# Mutating a minibinder against an Rrf2 family transcriptional regulator

The target was an Rrf2 family transcriptional regulator from unclassified Elusimicrobiota, or possibly one domain of it.

Target sequence: MFSLTTKSKYGVDAVLDLARHYGKGLVQIKGIADRHGIPAQYLVQIMNRLTRAGLVRAFRGKQGGFSLAHDPRETSFLAVLEALEGPMELAMGRSEEDAVKDMFDRVEAAARKVLDIPLSEVLARQDQRAGALAFQI

Starting binder: QVSFEEFIRRFEKEAAEKGFDPETVEEMKEFFKEEREEEGEEVDEEEFESQIAAYLLSIEFLEEERKKKKQ

Co-folded model of the target and the binder:
Amino acid sequence: MFSLTTKSKYGVDAVLDLARHYGKGLVQIKGIADRHGIPAQYLVQIMNRLTRAGLVRAFRGKQGGFSLAHDPRETSFLAVLEALEGPMELAMGRSEEDAVKDMFDRVEAAARKVLDIPLSEVLARQDQRAGALAFQI
Amino acid sequence: QVSFEEFIRRFEKEAAEKGFDPETVEEMKEFFKEEREEEGEEVDEEEFESQIAAYLLSIEFLEEERKKKKQ
């Protein structure tokens, strides 16, 4: 709810790996698993769910593999999270007249504002933080 | 457009032609079921080919991982 499941943590890692390789050829599922330490059972579920959601494409054949379906500059991080966890519905099961529902609806709206950014921006922030850490002694 | 039943039939046919382990194929069919929740849902042909490819690549990966653990 307010934290990602283990599956979604691995799913974010997998999607960001695909985003880094976008336009550089297809990515092998074994490569993703090895680079990010993702157990096979989770990664298979993740990749197939993302493919069904239209966020990932798979290609069979000698040079088969996976890629993001669309440019990381046009792919929302929030869309990835919702494909992995389902729509964010913090007040599910509460009536329109419930004041607690209103509180959760406002939290949800704020979360959507923060998370609805392109995958390219997520990658840029990762690179910026990695660069900052690399200059520490 | 392709029905979910036709999707499963083609998947089973291709898996059999490639000699994949029936237990692994059955596991993947359960993933199909959980992800769709409804039989007979139609799939755009472009999405169908991608989904079939994803499942075939997944089976190859799972079989390789299983062999490593038994070694």
């Amino acid at each position: 709810m307010f934290s990602l499941t283990t599956k979604s943590k691995y799913g974010v890692d997998a999607v960001l790996d695909l985003a880094r390789h976008y336009g550089k050829g297809l990515v092998q599922i074994k490569g993703i698993a090895d680079r990010h330490g993702i157990p096979a059972q989770y990664l298979v579920q993740i990749m197939n769910r993302l493919t069904r959601a239209g966020l990932v494409r798979a290609f069979r054949g000698k040079q088969g593999g996976f890629s993001l379906a669309h440019d990381p500059r046009e792919t929302s991080f929030l869309a990835v999270l919702e494909a992995l966890e389902g729509p964010m519905e913090l007040a599910m099961g509460r009536s329109e007249e419930d004041a607690v529902k209103d509180m959760f609806d406002r939290v949800e709206a704020a979360a959507r504002k923060v998370l609805d950014i392109p995958l390219s921006e997520v990658l840029a922030r990762q690179d910026q933080r990695a660069g900052a850490l690399a200059f520490q002694i | 457009q392709v029905s979910f039943e036709e999707f499963i039939r083609r998947f089973e046919k291709e898996a059999a032609e490639k000699g994949f382990d029936p237990e692994t194929v059955e596991e993947m069919k359960e993933f199909f079921k959980e992800e769709r929740e409804e039989e007979g849902e139609e799939v755009d042909e472009e999405e169908f080919e991608s989904q079939i490819a994803a499942y075939l690549l997944s089976i190859e990966f799972l079989e390789e991982e299983r062999k490593k653990k038994k070694q």

All structures and changes in binding described here were computed, and none was measured.

## K68Y

Lys68, in the binder's third helix, lay near the target's similarly charged Lys30. The mutation K68Y was predicted to be tolerated, without improving on the parent, the best design so far. Tyr68 found no lasting partner, so removing the apparent repulsion seemed to be worth little.

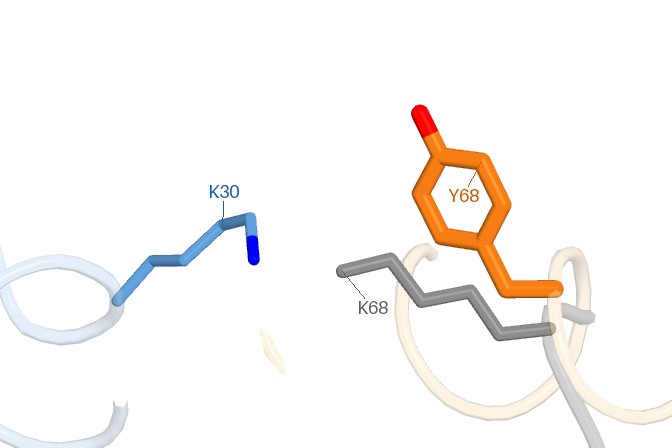
K68Y beside target Lys30, with the old side chain in gray, the new one in orange and the target in blue. Each close-up shows one of several predicted models, with close polar atoms joined by dashes; some don't hold up in repeat predictions, and the text doesn't count them.

## S58M

Binder Ser58, also in helix 3, touched target Val44 and hydrogen-bonded to Asn48. The predicted effect of S58M was neutral. Methionine lay against Val44, Met47 and Asn48, and the extra packing may only have offset the lost hydrogen bond.

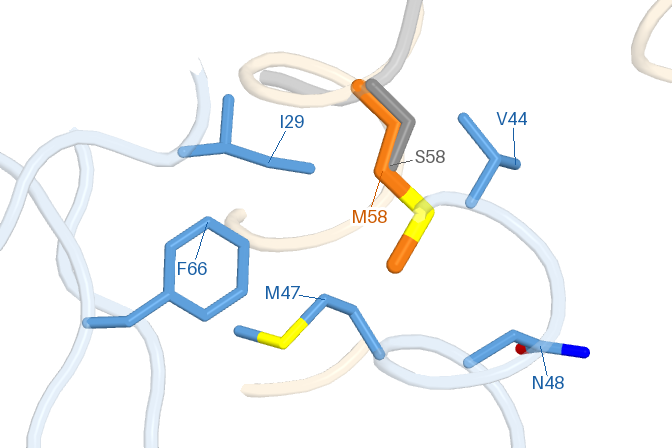
S58M among target Ile29, Val44, Met47, Asn48 and Phe66.

## E41Q

Glu41, in a binder loop, had no steady partner on the target. E41Q was predicted to be harmless but no help. Glutamine was equally unengaged, suggesting that the charge mattered little here.

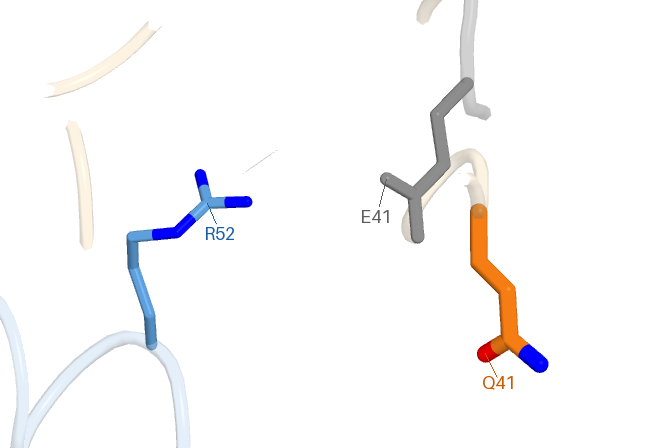
E41Q near target Arg52.

## S58I

S58I again replaced the serine that met target Val44 and Asn48. This mutation was predicted to be advantageous, and the mutant became the parent. Ile58 packed against both residues, while binder Phe61 reached target Leu43 and binder Glu35 hydrogen-bonded to Gln45. Since methionine had brought no gain, the compact, branched shape of isoleucine probably mattered as well as its hydrophobicity.

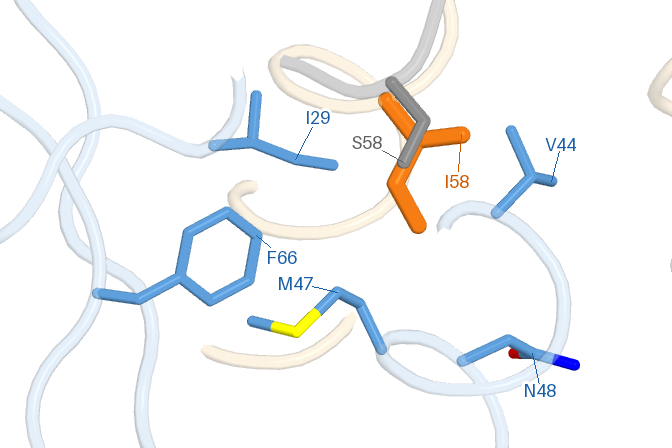
S58I among target Ile29, Val44, Met47, Asn48 and Phe66.

## K18E/E39Y

Neither Lys18 in binder helix 1 nor Glu39 in helix 2 held a steady target contact. By the model, K18E/E39Y was about as likely to bind as the parent, which was kept. Glu18 formed a salt bridge with target Arg60 and Tyr39 rested against Arg52. However, binder Glu41 lost a salt bridge it had made to Arg52 in the parent, so gains and losses may have cancelled.

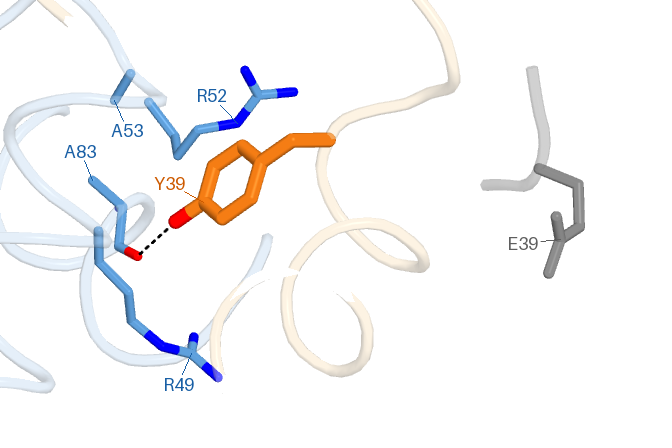
E39Y near target Arg49, Arg52, Ala53 and Ala83, with the old binder laid onto the new pose.

## K13E/Y55L

Binder Lys13 had no regular partner, whereas Tyr55 in helix 3 hydrogen-bonded to target Asn48. K13E/Y55L was predicted to be harmful and was dropped. Glu13 stayed unengaged, Leu55 only grazed Asn48, and binder Phe32 shifted from Asn48 to Arg52. Leucine cannot replace tyrosine's hydroxyl, a likely cause, though the mutations were not separated.

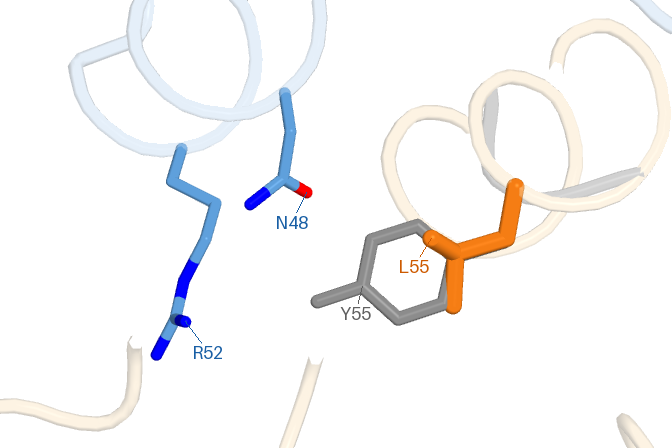
Y55L beside target Asn48 and Arg52.

## K18E/S50N/L57N

Binder Lys18 was unengaged. In helix 3, Ser50 hydrogen-bonded to the backbone of target Ala58, and Leu57 lay against Gly65 and Phe66. The predicted effect of K18E/S50N/L57N was positive, and all three mutations were carried forward.

Asn50 bonded to the backbone of target Val56 and Ala58 and leaned on Arg57. Asn57 bonded to the backbone of Phe59 and Gly65 while still touching Phe66. Glu18 made no steady contact. An asparagine amide both donates and accepts hydrogen bonds, which plausibly suited this exposed backbone, although no mutation was tested alone.

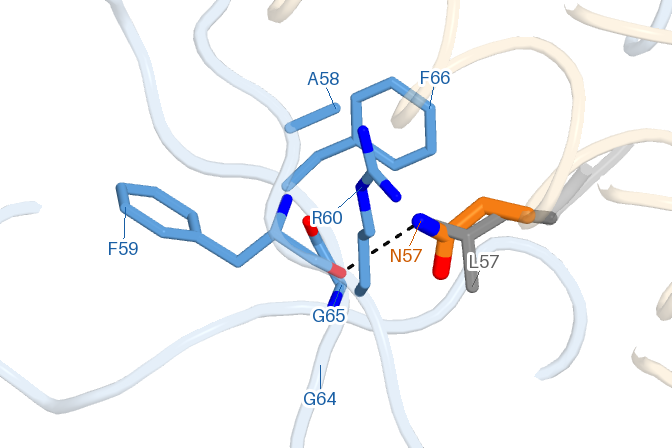
L57N among target Ala58, Phe59, Arg60, Gly64, Gly65 and Phe66.

## E49R/N50Q/I52F

In binder helix 3, Glu49 formed a salt bridge with target Arg60, Asn50 held the backbone of Val56 and Ala58, and Ile52 skimmed Arg60. E49R/N50Q/I52F was less likely to bind, by the model, and was discarded. Arg49 lost the salt bridge, the longer Gln50 lost the bond to Val56, and Phe52 added no real contact. Either the charge reversal or the poorer backbone fit could have been responsible.

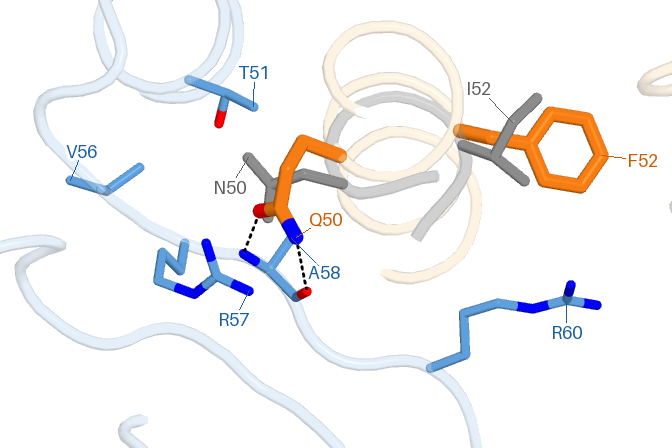
N50Q and I52F near target Thr51, Val56, Arg57, Ala58 and Arg60.

## A54P/I58L

Binder Ala54 sat against target Thr51 and Phe66, and Ile58 against Ile29, Val44 and Met47. A54P/I58L was predicted to be severely damaging, so the parent stayed. The mutant could not be placed reliably on the target, leaving no contacts to interpret. Proline lacks the backbone NH that a helix needs and may have distorted helix 3, but leucine could also have contributed.

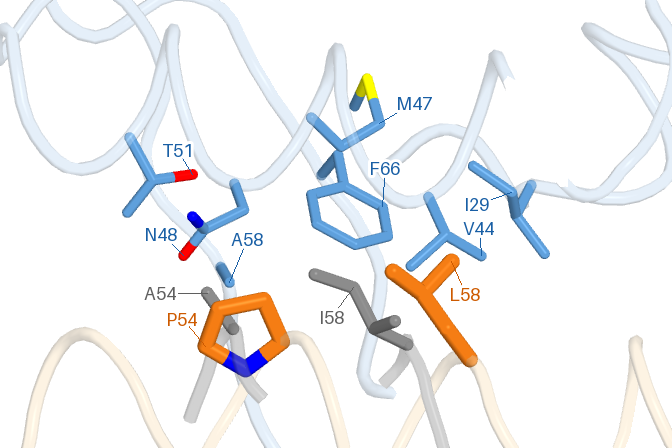
I58L and A54P with target Ile29, Val44, Met47, Asn48, Thr51, Ala58 and Phe66.

## F31Y/I52Q/N57Y

Phe31 in binder helix 2 covered target Val44 and Gln45, Ile52 skimmed Arg60, and Asn57 bonded to the backbone of Phe59 and Gly65. For F31Y/I52Q/N57Y the predicted effect was strongly negative, and it was rejected. Tyr31 left its partners and only brushed Asn48, while Gln52 remained marginal. Tyr57 touched more of the target, including Arg60, Gly61 and Gly64, but binder Ala53 lost Phe59. The uncovered Val44 or crowding by Tyr57 may have outweighed the added contacts.

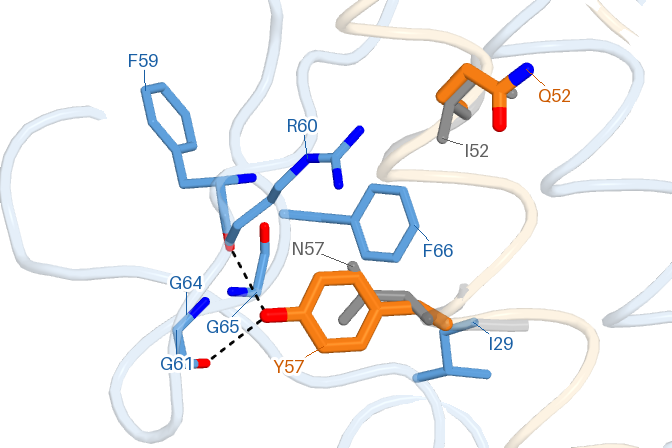
N57Y and I52Q near target Ile29, Phe59, Arg60, Gly61, Gly64, Gly65 and Phe66.

## R36L

Arg36 in binder helix 2 made only glancing contact with target Arg52. R36L was predicted to be harmful and was not kept. Leu36 packed against Arg52 and no contact was lost, so the interface did not explain the result.

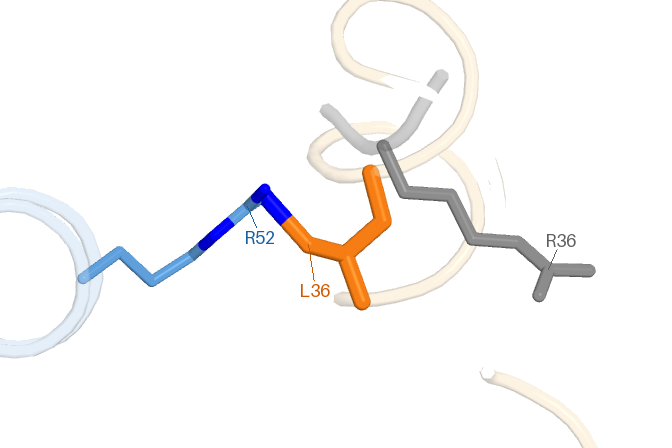
R36L beside target Arg52.

## F31L/L56Y

Binder Phe31 lay on target Val44 and Gln45, and Leu56 on Arg60. The model made F31L/L56Y far less likely to bind, and the parent was retained. Tyr56 still met Arg60, but Leu31 moved over to Asn48, and binder Glu41 lost its salt bridge to Arg52. As with Tyr31, leaving Val44 was a possible cause, though not an isolated one.

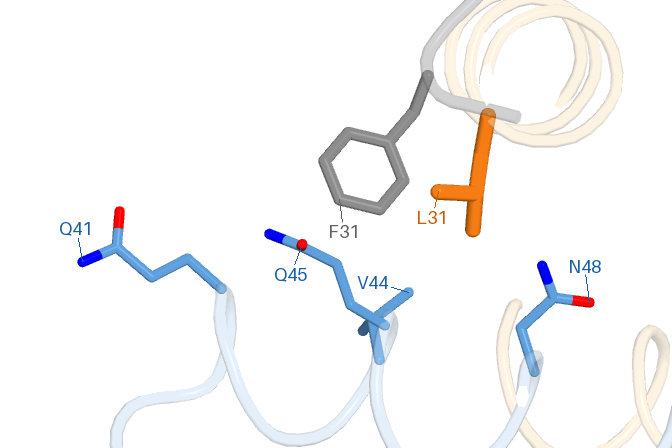
F31L near target Gln41, Val44, Gln45 and Asn48.

## F31M/Q51M

F31M/Q51M replaced the phenylalanine on target Val44 and Gln45, together with a helix 3 glutamine that touched Thr51. The pair was predicted to be helpful and gave the new parent. Met31 kept hold of Val44, unlike tyrosine or leucine. Met51 and binder Glu39 packed against target Arg52, although Glu41 lost its salt bridge there. Flexible methionines may have fitted both valine and the nonpolar stem of arginine, but the credit could not be divided.

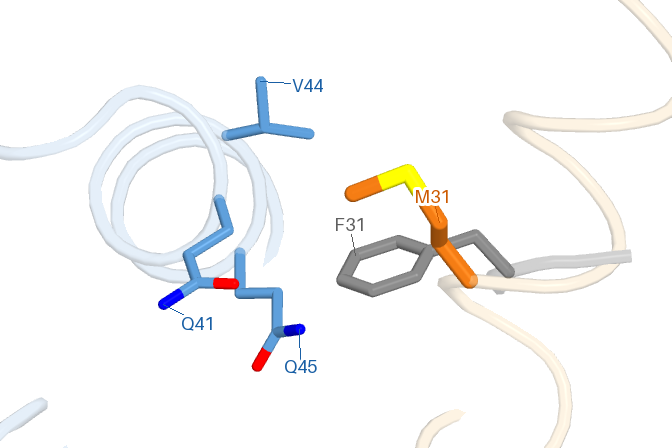
F31M near target Gln41, Val44 and Gln45.

## K29A

Lys29 in binder helix 2 made no lasting contact with the target. K29A was predicted to be tolerated, with no gain, and was left out. Ala29 was likewise unengaged. Binder Met31 slipped off target Val44 at no clear cost, a warning against explaining the position 31 mutants by that contact alone.

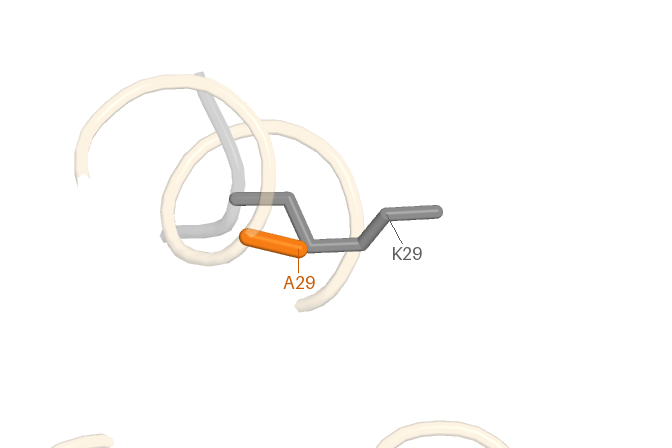
K29A, with no target residue close enough to be drawn.

## E35L/E37A

Binder Glu35 lay against target Arg49 in a salt bridge, while Glu37 had no steady partner. The predicted effect of E35L/E37A was negative, and the parent stood. Leu35 turned to target Arg52, which binder Glu39 no longer packed against, and Ala37 stayed unengaged. Nonpolar contact apparently could not replace the charge pair.

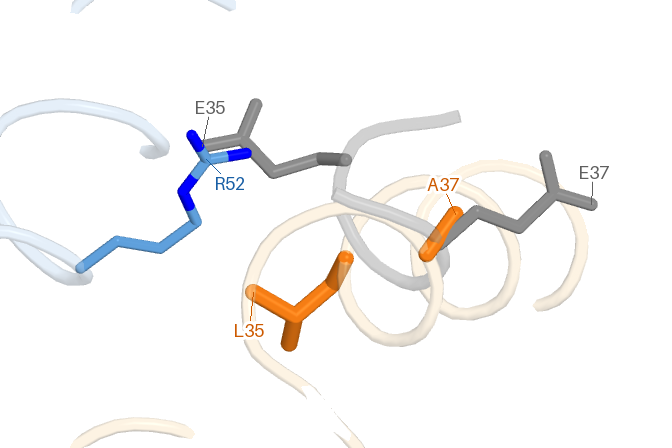
E35L and E37A near target Arg52, with the old binder laid onto the new pose.

## E35L

E35L changed only the glutamate paired with target Arg49. On its own it was predicted to be highly damaging, and it was dropped. Leu35 merely grazed target Asn48 and Arg52, supporting the inference that the salt bridge mattered. Why the double mutant suffered less was uncertain, though its leucine packed more closely on Arg52.

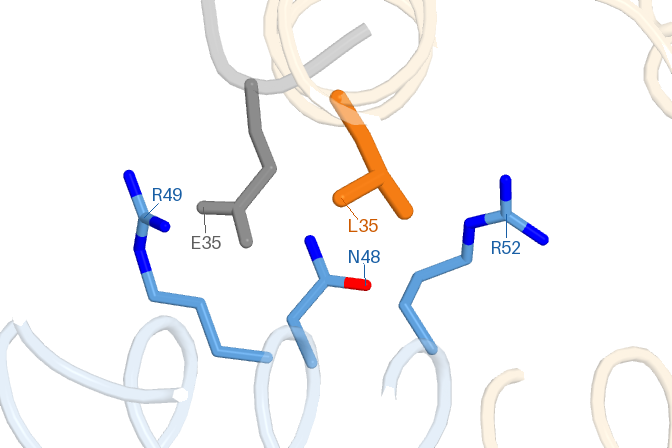
E35L near target Asn48, Arg49 and Arg52.

## G40F/A53L/Y55R

Gly40 in the binder loop brushed target Arg52, Ala53 sat against Ala58 and Phe59, and Tyr55 packed on and hydrogen-bonded to Asn48. G40F/A53L/Y55R was predicted to be very harmful and was rejected. Phe40 found no partner, Leu53 additionally reached Arg60, and Arg55 hardly met Asn48 or Thr51. Binder Phe32 also lost Val44 and Asn48. Losing the hold on Asn48 again was a plausible cause, as were bulk at position 53 and a stiffer loop.

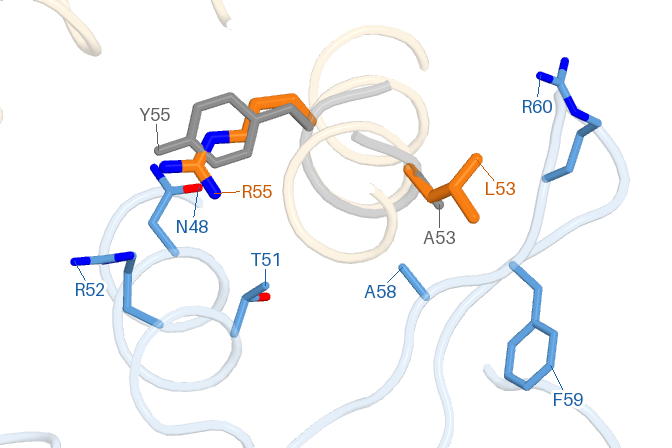
A53L and Y55R among target Asn48, Thr51, Arg52, Ala58, Phe59 and Arg60.

## F32I/L56A/E65A

Binder Phe32 covered target Val44 and Asn48, Leu56 touched Arg60, and Glu65 touched Ala40. F32I/L56A/E65A was less likely to bind, by the model, and was not adopted. Ile32 only brushed Arg52, Ala56 scarcely reached Arg60, and Ala65 lost contact. The smaller side chains probably gave up more than was recovered by extra packing from binder Met31 and a salt bridge between binder Glu18 and Arg60.

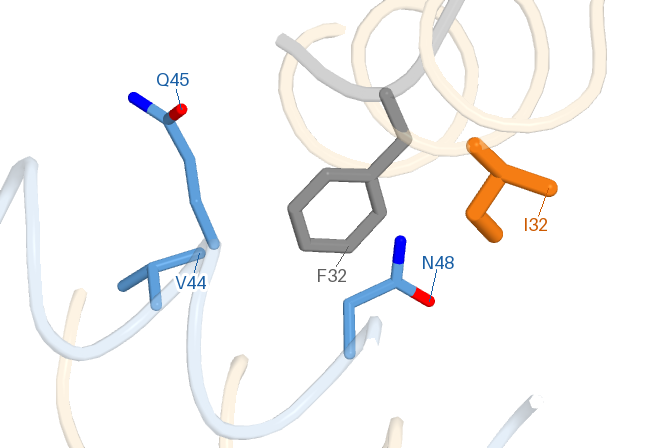
F32I near target Val44, Gln45 and Asn48.

## The resulting design

The best design carried K18E/F31M/S50N/Q51M/L57N/S58I. It had a confidently modelled interface and was predicted to be far more likely to bind than the starting binder.

Final binder: QVSFEEFIRRFEKEAAEEGFDPETVEEMKEMFKEEREEEGEEVDEEEFENMIAAYLNIIEFLEEERKKKKQ

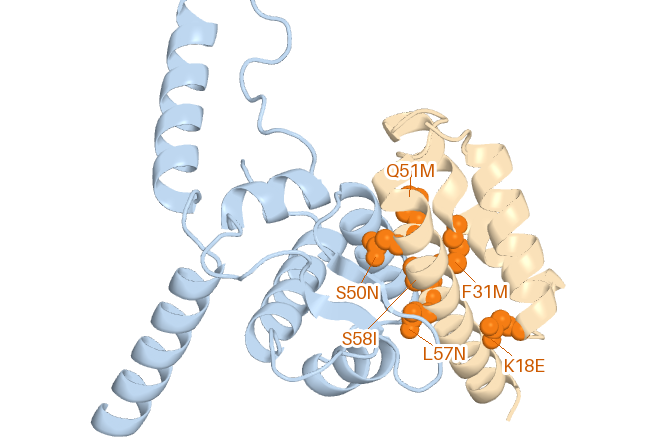
The whole final complex, with the target in pale blue, the binder in pale orange and the side chains that differ from the start as orange spheres.

## What the predictions favored

The predictions favored nonpolar cover for the target patch formed by Ile29, Val44 and Met47. Binder Ile58 had the clearest support, with Met31, Phe32 and the unmutated Phe61 and Leu62 around it. Binder Tyr55 supplied a hydrogen bond to target Asn48.

Along the target's strand and loop from Val56 to Phe66, the preferred designs used asparagines at binder positions 50 and 57 to bond to the backbone, with small alanines at 53 and 54 between them. The target's arginines were met by acids and nonpolar packing: Arg49 by binder Glu35 and Glu38, Arg52 by Glu39 and Met51, and Arg60 by Glu14 and Leu56.

The clearest mutations to avoid were E35L and R36L, each predicted to be damaging alone. Evidence from combined mutants also argued against proline in helix 3, larger residues at 50, 53 or 57, tyrosine or leucine at 31, arginine at 49, and replacing Phe32 or Tyr55. Added contacts alone did not guarantee better predicted binding.